# Side-chain substitutions in a minibinder against an EfeO-type cupredoxin-like domain

The starting design is a 65-residue minibinder that lays two helices and an N-terminal loop against its target, an EfeO-type cupredoxin-like domain-containing protein. All structures and binding effects described here come from computation rather than measurement.

Target sequence: MIARTVRLALLAAALMGAAAQAPASELPTFKLEMQDGKLIPPRIEVPAGQRIKIEVHNIGKSAAEFESVELRKEKVLAPGAQSFVVIAPLRPGEYKFFDDFHLNMPQGVIVAK

Starting binder sequence: PDLDLSSPQLTNPRRRRRVIARYRRRVREFGRRIAHGRATGRLDPDDVYLYPVILRILRRIEALQ

This is the structural model for those sequences.
């Protein structure tokens, strides 16, 4: 009885590990909302060393842009638009991003661990 | 709302030149997107919305010098 429980737990852990290697369409996904210069959340924690997807939604009334110089990513979004960026595996560290249509607003950060 | 022209990135001439270059690239990119959309019958209304916004911002930044 105890051995069956331990085996089931090990299989569950293995399945969780295998799910982390899913196809590109099932990458670890993190959400960002942009609202007239506000970045929500302003800090996004992501796993280092693997491809990830950031879904970006402009919930504001003006044009917005997800931009990161360090990540070499740009995505311009009309009001209400949704899109995404796929980011190559990152070394552990902090990667700044901002809304280029609202440069006076605080920047955001992606933190790879 | 339009880009805040009092932003520190626009008051420093070196930083302003980088912003201008970035916006010029965007104008070219969205111009190509619109031309492609018209040629293929797949014109994206978001590109149509964004192009004049981007162009207006570029012209305002260029007018700072």
């Amino acid at each position: 009885m105890i051995a069956r429980t331990v085996r089931l737990a090990l299989l569950a852990a293995a399945l969780m590990g295998a799910a982390a290697q899913a196809p590109a369409s099932e990458l670890p996904t993190f959400k960002l909302e942009m609202q007239d210069g506000k970045l929500i959340p302003p800090r996004i924690e992501v796993p280092a060393g693997q491809r990830i997807k950031i879904e970006v939604h402009n919930i504001g009334k003006s044009a917005a842009e997800f931009e990161s110089v360090e990540l070499r990513k740009e995505k311009v979004l009309a009001p209400g638009a949704q899109s995404f960026v796929v980011i190559a595996p990152l070394r552990p560290g902090e990667y700044k991003f901002f809304d280029d249509f609202h440069l006076n607003m605080p920047q955001g950060v992606i933190v790879a661990k | 709302p339009d880009l805040d022209l009092s932003s520190p990135q626009l008051t420093n001439p070196r930083r302003r030149r980088r912003v201008i270059a970035r916006y010029r690239r965007r104008v070219r990119e969205f111009g190509r997107r619109i031309a492609h959309g018209r040629a293929t019958g797949r014109l994206d209304p978001d590109d149509v919305y964004l192009y004049p916004v981007i162009l207006r911002i570029l012209r305002r930044i260029e007018a700072l010098q």

The binder's first helix presents Arg22, Arg25 and Arg26 to an acidic patch formed by target Glu65, Glu67, Glu74 and Asp100. Its second helix makes mostly nonpolar contacts, with Leu50 on target Val76, Leu77 and Ala78, and with Val53, Ile54 and Ile57 around target Phe101. The N-terminal loop runs past target Leu103 and Asn104. Each round modifies the current lead, the best design up to that point.

## The second helix and its surroundings

In the Leu3→Glu/Tyr49→Phe variant of round 1, the predicted interaction with the target is essentially preserved. Phe49 rests on target Ala78 and Pro79 as the tyrosine does, suggesting that the hydroxyl is dispensable. In the binder's loop, Glu3 gives up the leucine's packing on target Phe101 and Leu103, while Asp4 gains a backbone hydrogen bond to target Leu103. The starting design remains the current lead.

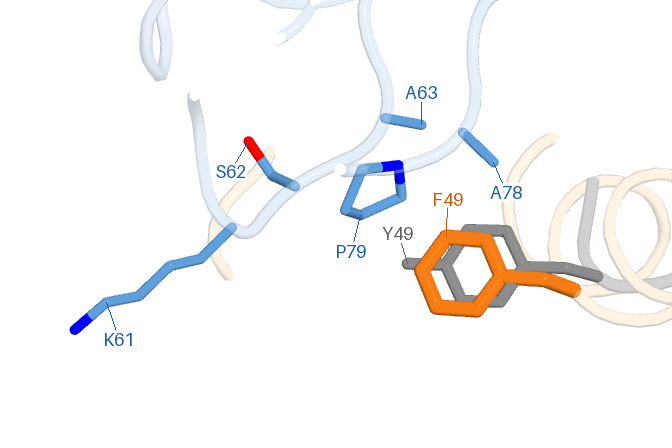
Tyr49→Phe beside target Ala78 and Pro79, with the old side chain in gray, the new one in orange and target residues in blue. Only one of the repeated predictions is pictured each time, with dashes for its possible hydrogen bonds; the discussion ignores those that don't recur across predictions.

Round 2 examines Phe30→Thr/Val53→Trp, and predicted binding is greatly diminished. The pair shrinks a first-helix side chain lying on target Val76 and enlarges one lying on target Phe101. The variant cannot be placed reliably on the target, and either substitution could be responsible.

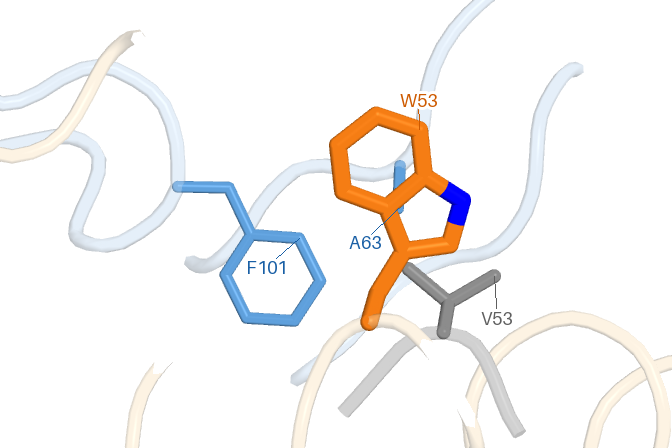
Val53→Trp near target Ala63 and Phe101.

Given Leu50→Tyr in round 3, the binder is expected to bind far worse. No dependable pose emerges, but a long, polar-tipped ring plausibly does not fit where leucine nestles against target Val76, Leu77 and Ala78.

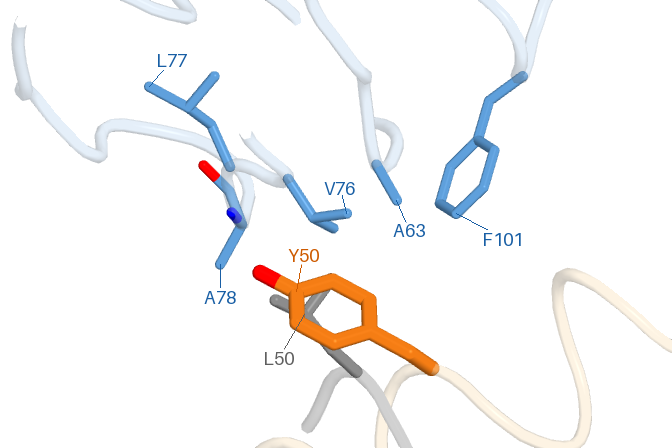
Leu50→Tyr among target Val76, Leu77, Ala78 and Phe101.

Val53→Ile, in round 4, appears to hurt modelled binding. The side chain facing target Phe101 stays nonpolar and grows by only one carbon, so space may be tight here, although the variant's placement is too uncertain to show it.

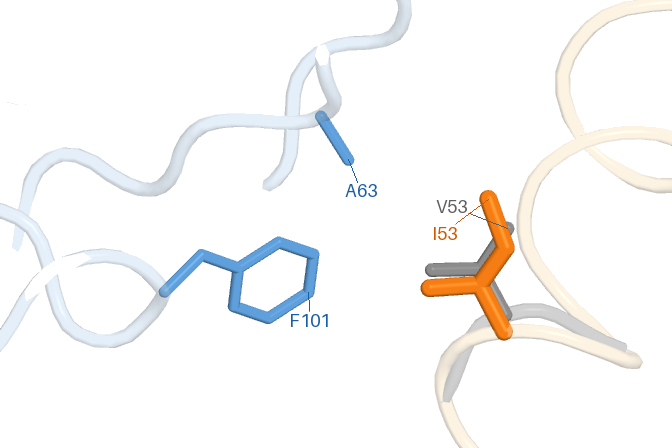
Val53→Ile with target Ala63 and Phe101.

## The N-terminal loop and the helical faces

In the Ser7→Pro/Arg26→Val variant of round 5, the computed interaction is much weakened. Ser7 originally touches target Leu103, and Arg26 forms salt bridges across the acidic patch that valine cannot make. Lost charge pairing and a stiffened loop are both possible causes, with no trustworthy pose to consult.

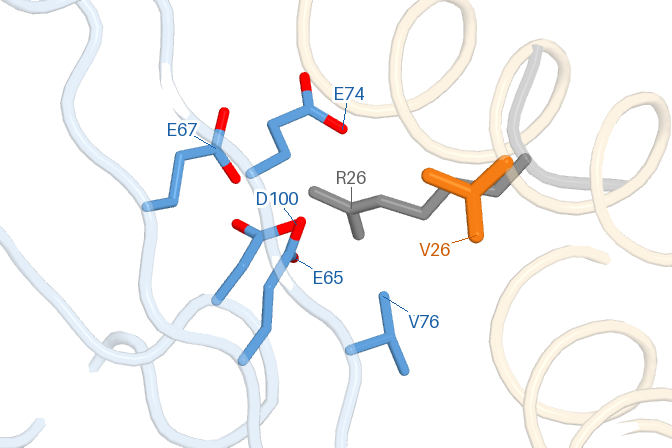
Arg26→Val, laid onto the earlier design's pose, facing target Glu65, Glu67, Glu74 and Asp100.

Round 6 tests Asp4→Pro/Leu50→Ile, which diminishes predicted binding. Proline lacks the carboxylate that Asp4 offers target Asn104, and isoleucine moves the branch point of the side chain lying on target Val76, Leu77 and Ala78. The new contacts are uncertain, and this round alone cannot separate the two effects.

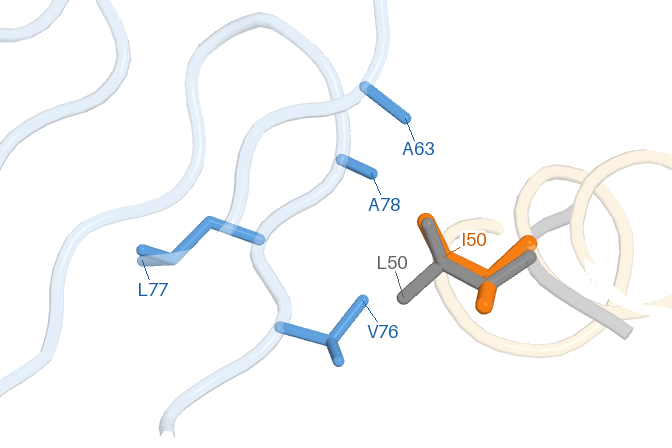
Leu50→Ile against target Val76, Leu77 and Ala78.

With Ser7→Asn/Ile57→Arg in round 7, the binder is predicted to bind better. Arg57 keeps the isoleucine's contact with target Phe101 and adds a hydrogen bond to that residue's backbone, as suits a nonpolar stem with a polar tip. Asn7 only grazes target Leu103 and Asn104, and binder Pro1 and Leu3 lose their packing. The substitutions are not tested separately, and both pass into the current lead.

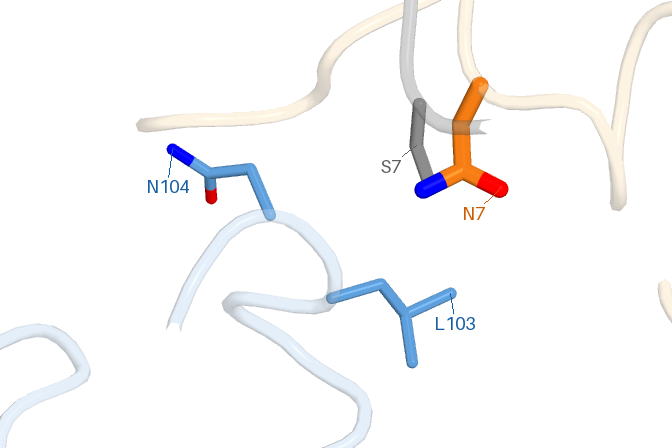
Ser7→Asn beside target Leu103 and Asn104.

## Around the acidic patch

Val19→Arg, in round 8, appears to help modelled binding greatly. Valine at this first-helix position makes no lasting contact, whereas the longer, positive arginine forms a salt bridge with target Asp100 and lies against target Leu103. Binder Asp2 also gains a hydrogen bond to the backbone of that leucine. These gains seem to outweigh the salt bridges lost by binder Arg25 and Arg26, and Arg19 is carried forward.

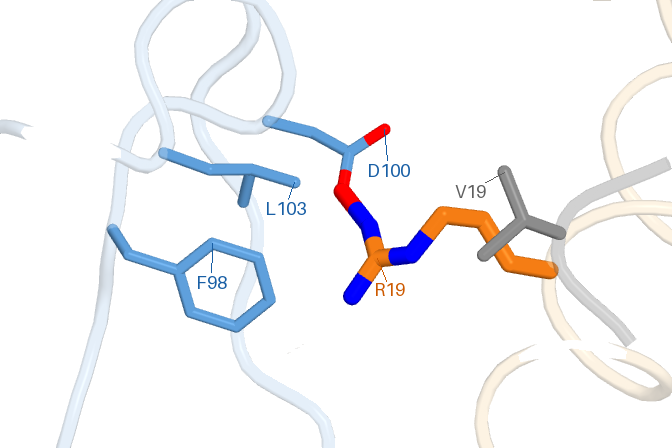
Val19→Arg near target Phe98, Asp100 and Leu103.

In the Asp2→Ser/Val53→Glu variant of round 9, the predicted interaction is weakened. Ser2 loses the hydrogen bond to target Leu103 and scarcely reaches target Asn104, while Glu53 sits on target Ala63 instead of Phe101. Either a looser loop or a charge at a nonpolar site could account for the decline.

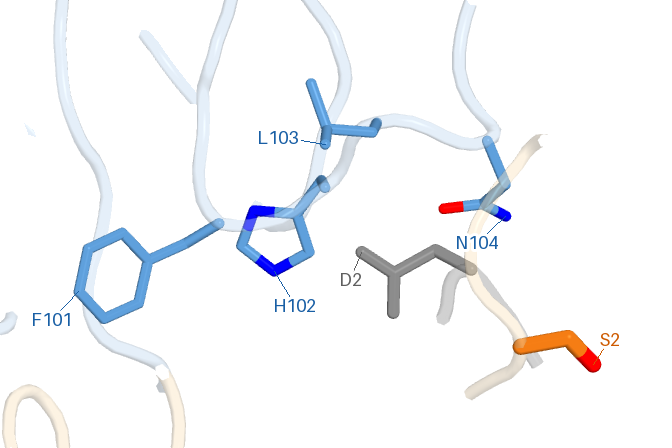
Asp2→Ser alongside target His102, Leu103 and Asn104.

Round 10 examines Tyr23→Leu, and computed binding is diminished. The tyrosine extends from the first helix to lean on target Asp100 and hydrogen-bond with it. Leucine, shorter and without a hydroxyl, holds no consistent contact, which probably explains the loss.

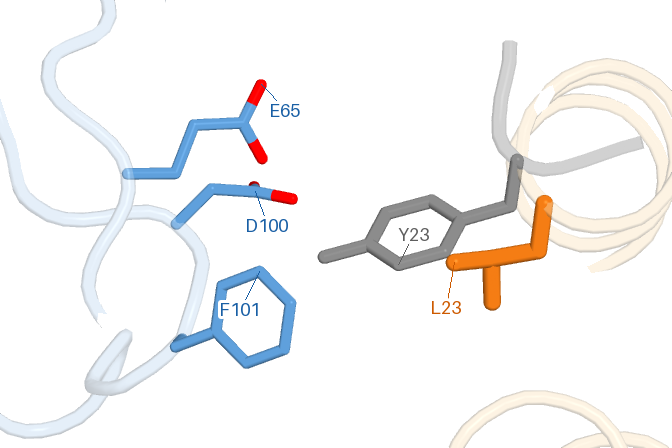
Tyr23→Leu near target Glu65, Asp100 and Phe101.

Given Arg22→His in round 11, the binder is expected to bind far worse. Salt bridges to target Glu67, Glu74 and Asp100 give way to hydrogen bonds with target Glu65 and Glu74. A shorter, mostly neutral histidine is apparently a poor counterweight to so much negative charge.

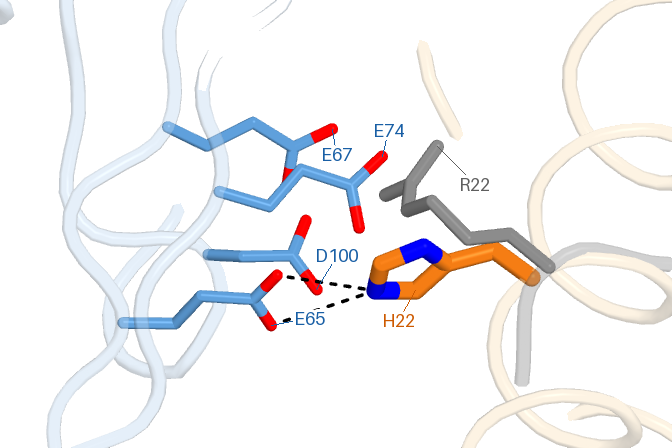
Arg22→His facing target Glu65, Glu67, Glu74 and Asp100.

Arg26→Gln, in round 12, appears to help predicted binding. Glutamine replaces the salt bridges to target Glu65 and Glu74 with hydrogen bonds, and binder Arg22 gains a salt bridge to target Glu65. With Arg19 and Arg57 now present, a neutral polar residue may ease crowding among the binder's positive charges. The binder's loop also shifts, with Leu10 replacing Asp2 and Gln9 on target Leu103. Gln26 joins the current lead.

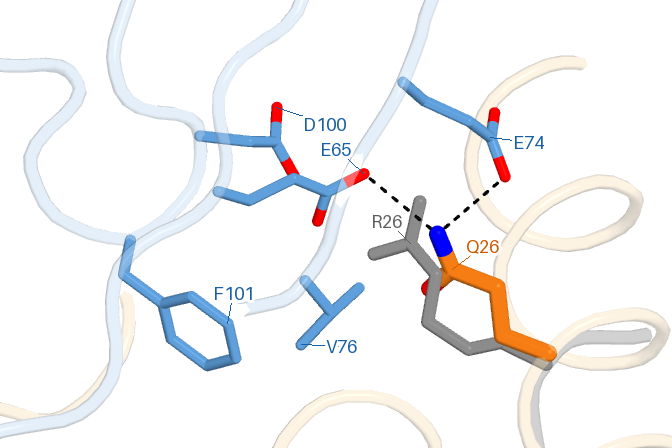
Arg26→Gln with target Glu65, Glu74 and Val76.

## The target surface from Val76 to Pro79

In the Tyr49→Thr variant of round 13, the modelled interaction is weakened. The tyrosine covers target Ala63, Ala78 and Pro79, whereas threonine merely brushes the proline. Since phenylalanine is tolerated in round 1, the broad ring is probably what matters.

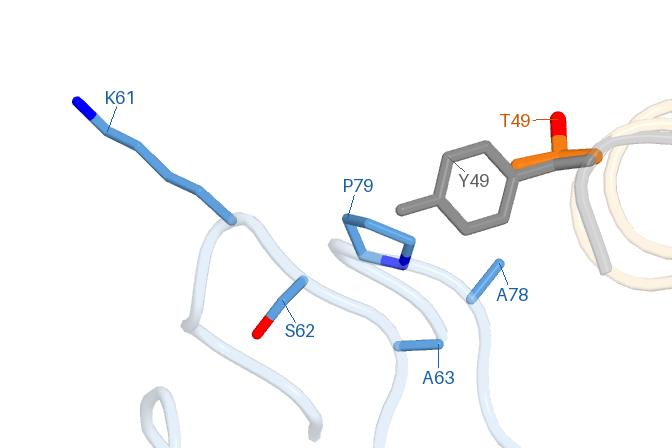
Tyr49→Thr near target Ala63, Ala78 and Pro79.

Round 14 tests Phe30→Tyr/Leu50→His, which sharply diminishes predicted binding and leaves no reliable pose. In the current lead, Phe30 only skims target Val76, while Leu50 still sits on target Val76, Leu77 and Ala78. A polar ring may suit the leucine's site poorly, but a cost from Tyr30 cannot be excluded.

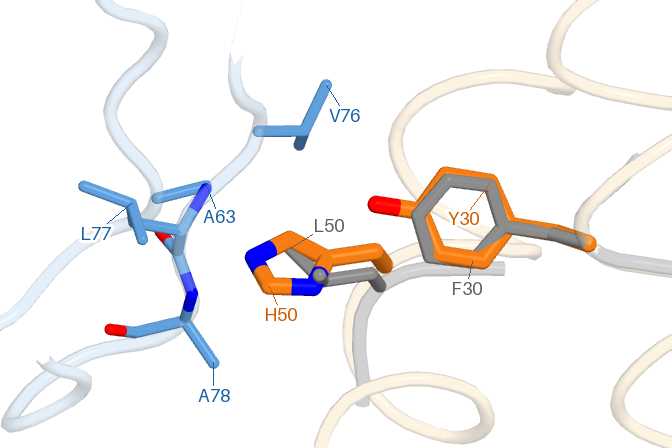
Phe30→Tyr/Leu50→His, laid onto the earlier design's pose, by target Val76, Leu77 and Ala78.

If the current lead receives Leu50→Tyr, as in round 15, it is predicted to bind far worse. As in round 3, the variant finds no convincing placement. The improvements made elsewhere apparently do not compensate for disturbing the leucine's fit against target Val76, Leu77 and Ala78.

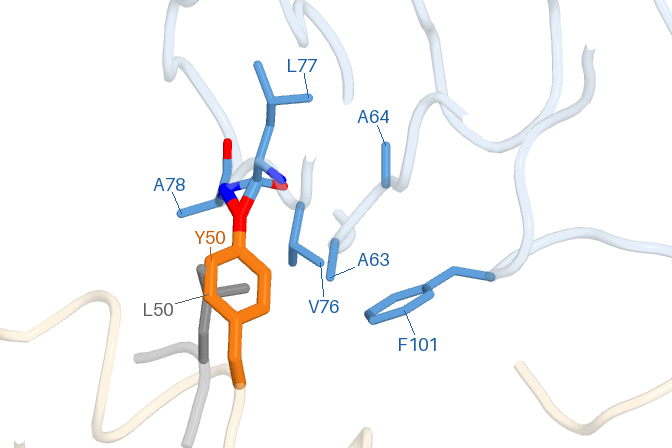
Leu50→Tyr among target Ala63, Val76, Leu77 and Ala78.

Phe30→Leu, in round 16, appears to hurt computed binding. The light touch on target Val76 disappears, as does the hydrogen bond from binder Gln26 to target Glu74, but other contacts form. The contacts do not clearly explain this result.

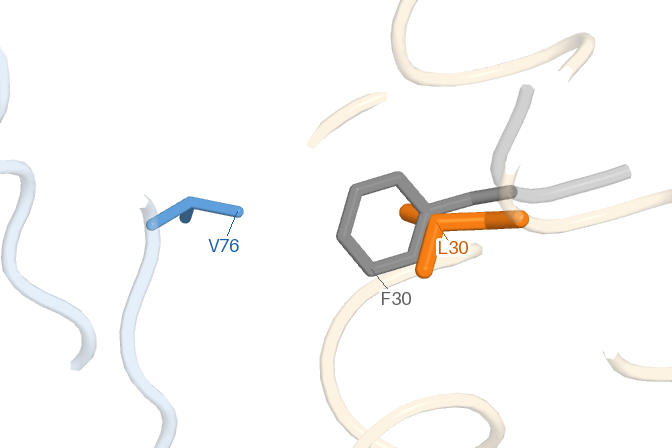
Phe30→Leu beside target Val76.

## The target's loop and strand contacts

In the Asp4→Pro/Ile54→Leu variant of round 17, the predicted interaction is about the same. Pro4 trades a hydrogen bond to target Asn104 for added packing on target Leu103, and Leu54 settles onto target Phe101, which Ile54 now hardly reaches. The pair is not carried forward, but the tolerance of Pro4 points to Ile50 as the likelier cause of the loss in round 6.

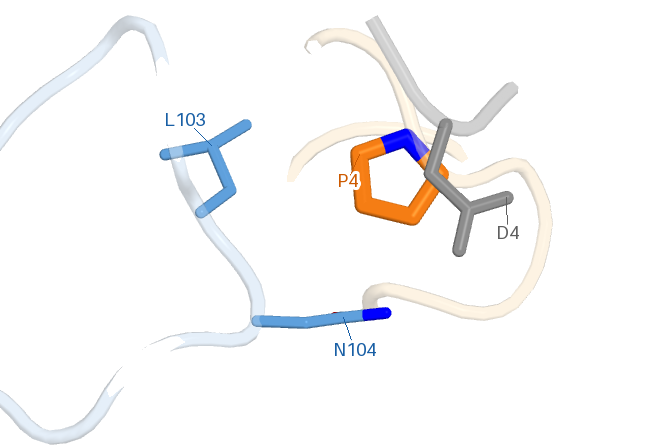
Asp4→Pro next to target Leu103 and Asn104.

Round 18 examines Arg22→Ile/Leu50→Phe, and modelled binding is greatly diminished. Isoleucine cannot make the arginine's salt bridges to target Glu65, Glu67 and Asp100, and phenylalanine brings another ring to the leucine's site. The pose is unresolved, and either change might suffice.

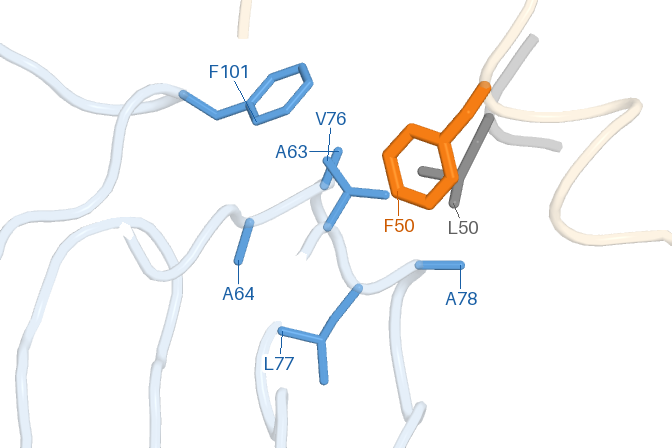
Leu50→Phe among target Val76, Leu77, Ala78 and Phe101.

Given Arg22→Tyr in round 19, the binder is expected to bind far worse. Tyrosine hydrogen-bonds to target Glu65 and lies against target Glu74, but forms no salt bridges. Together with the histidine variant, this suggests that hydrogen bonding alone cannot replace the positive charge.

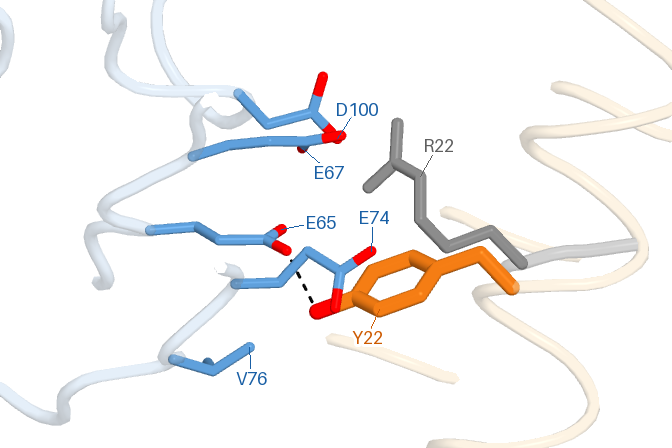
Arg22→Tyr facing target Glu65, Glu67, Glu74 and Asp100.

## The interface as a whole

The best design is the lead from round 12, which carries Ser7→Asn/Val19→Arg/Arg26→Gln/Ile57→Arg. Its interface is confidently modelled, and it is predicted to bind far better than the starting design.

Final binder sequence: PDLDLSNPQLTNPRRRRRRIARYRRQVREFGRRIAHGRATGRLDPDDVYLYPVILRRLRRIEALQ

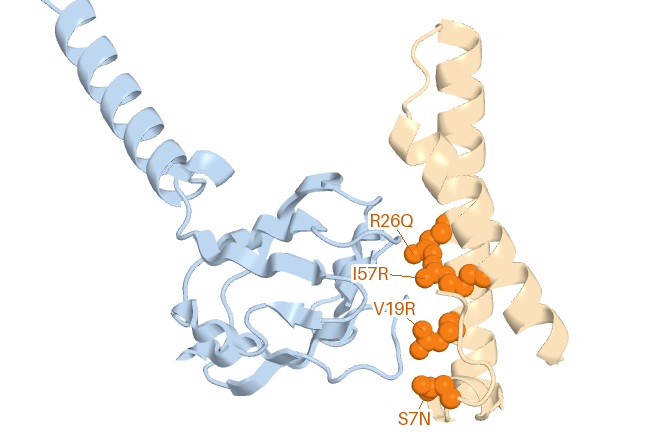
The final complex, with the target in pale blue, the binder in pale orange and the side chains that differ from the start as orange spheres.

Opposite the target's acidic patch, the predictions favor well-placed positive charge: arginine at binder positions 19 and 22, supported by hydrogen bonds from Tyr23 and Gln26. Arg57, introduced together with Asn7, both rests on target Phe101 and pairs with target Glu65 and Asp100. Once these arginines are present, neutral glutamine is preferred to another arginine at position 26.

On the nonpolar side, the predictions favor a binder with leucine at position 50, a compact valine at 53, an aromatic ring at 49 and phenylalanine at 30, while position 54 and parts of the N-terminal loop appear more permissive. They disfavor replacing Arg22, trading the rings at 23, 30 or 49 for smaller side chains, and putting a ring at 50. Added bulk at 53 is also disfavored, as, on weaker evidence, is a negative charge there.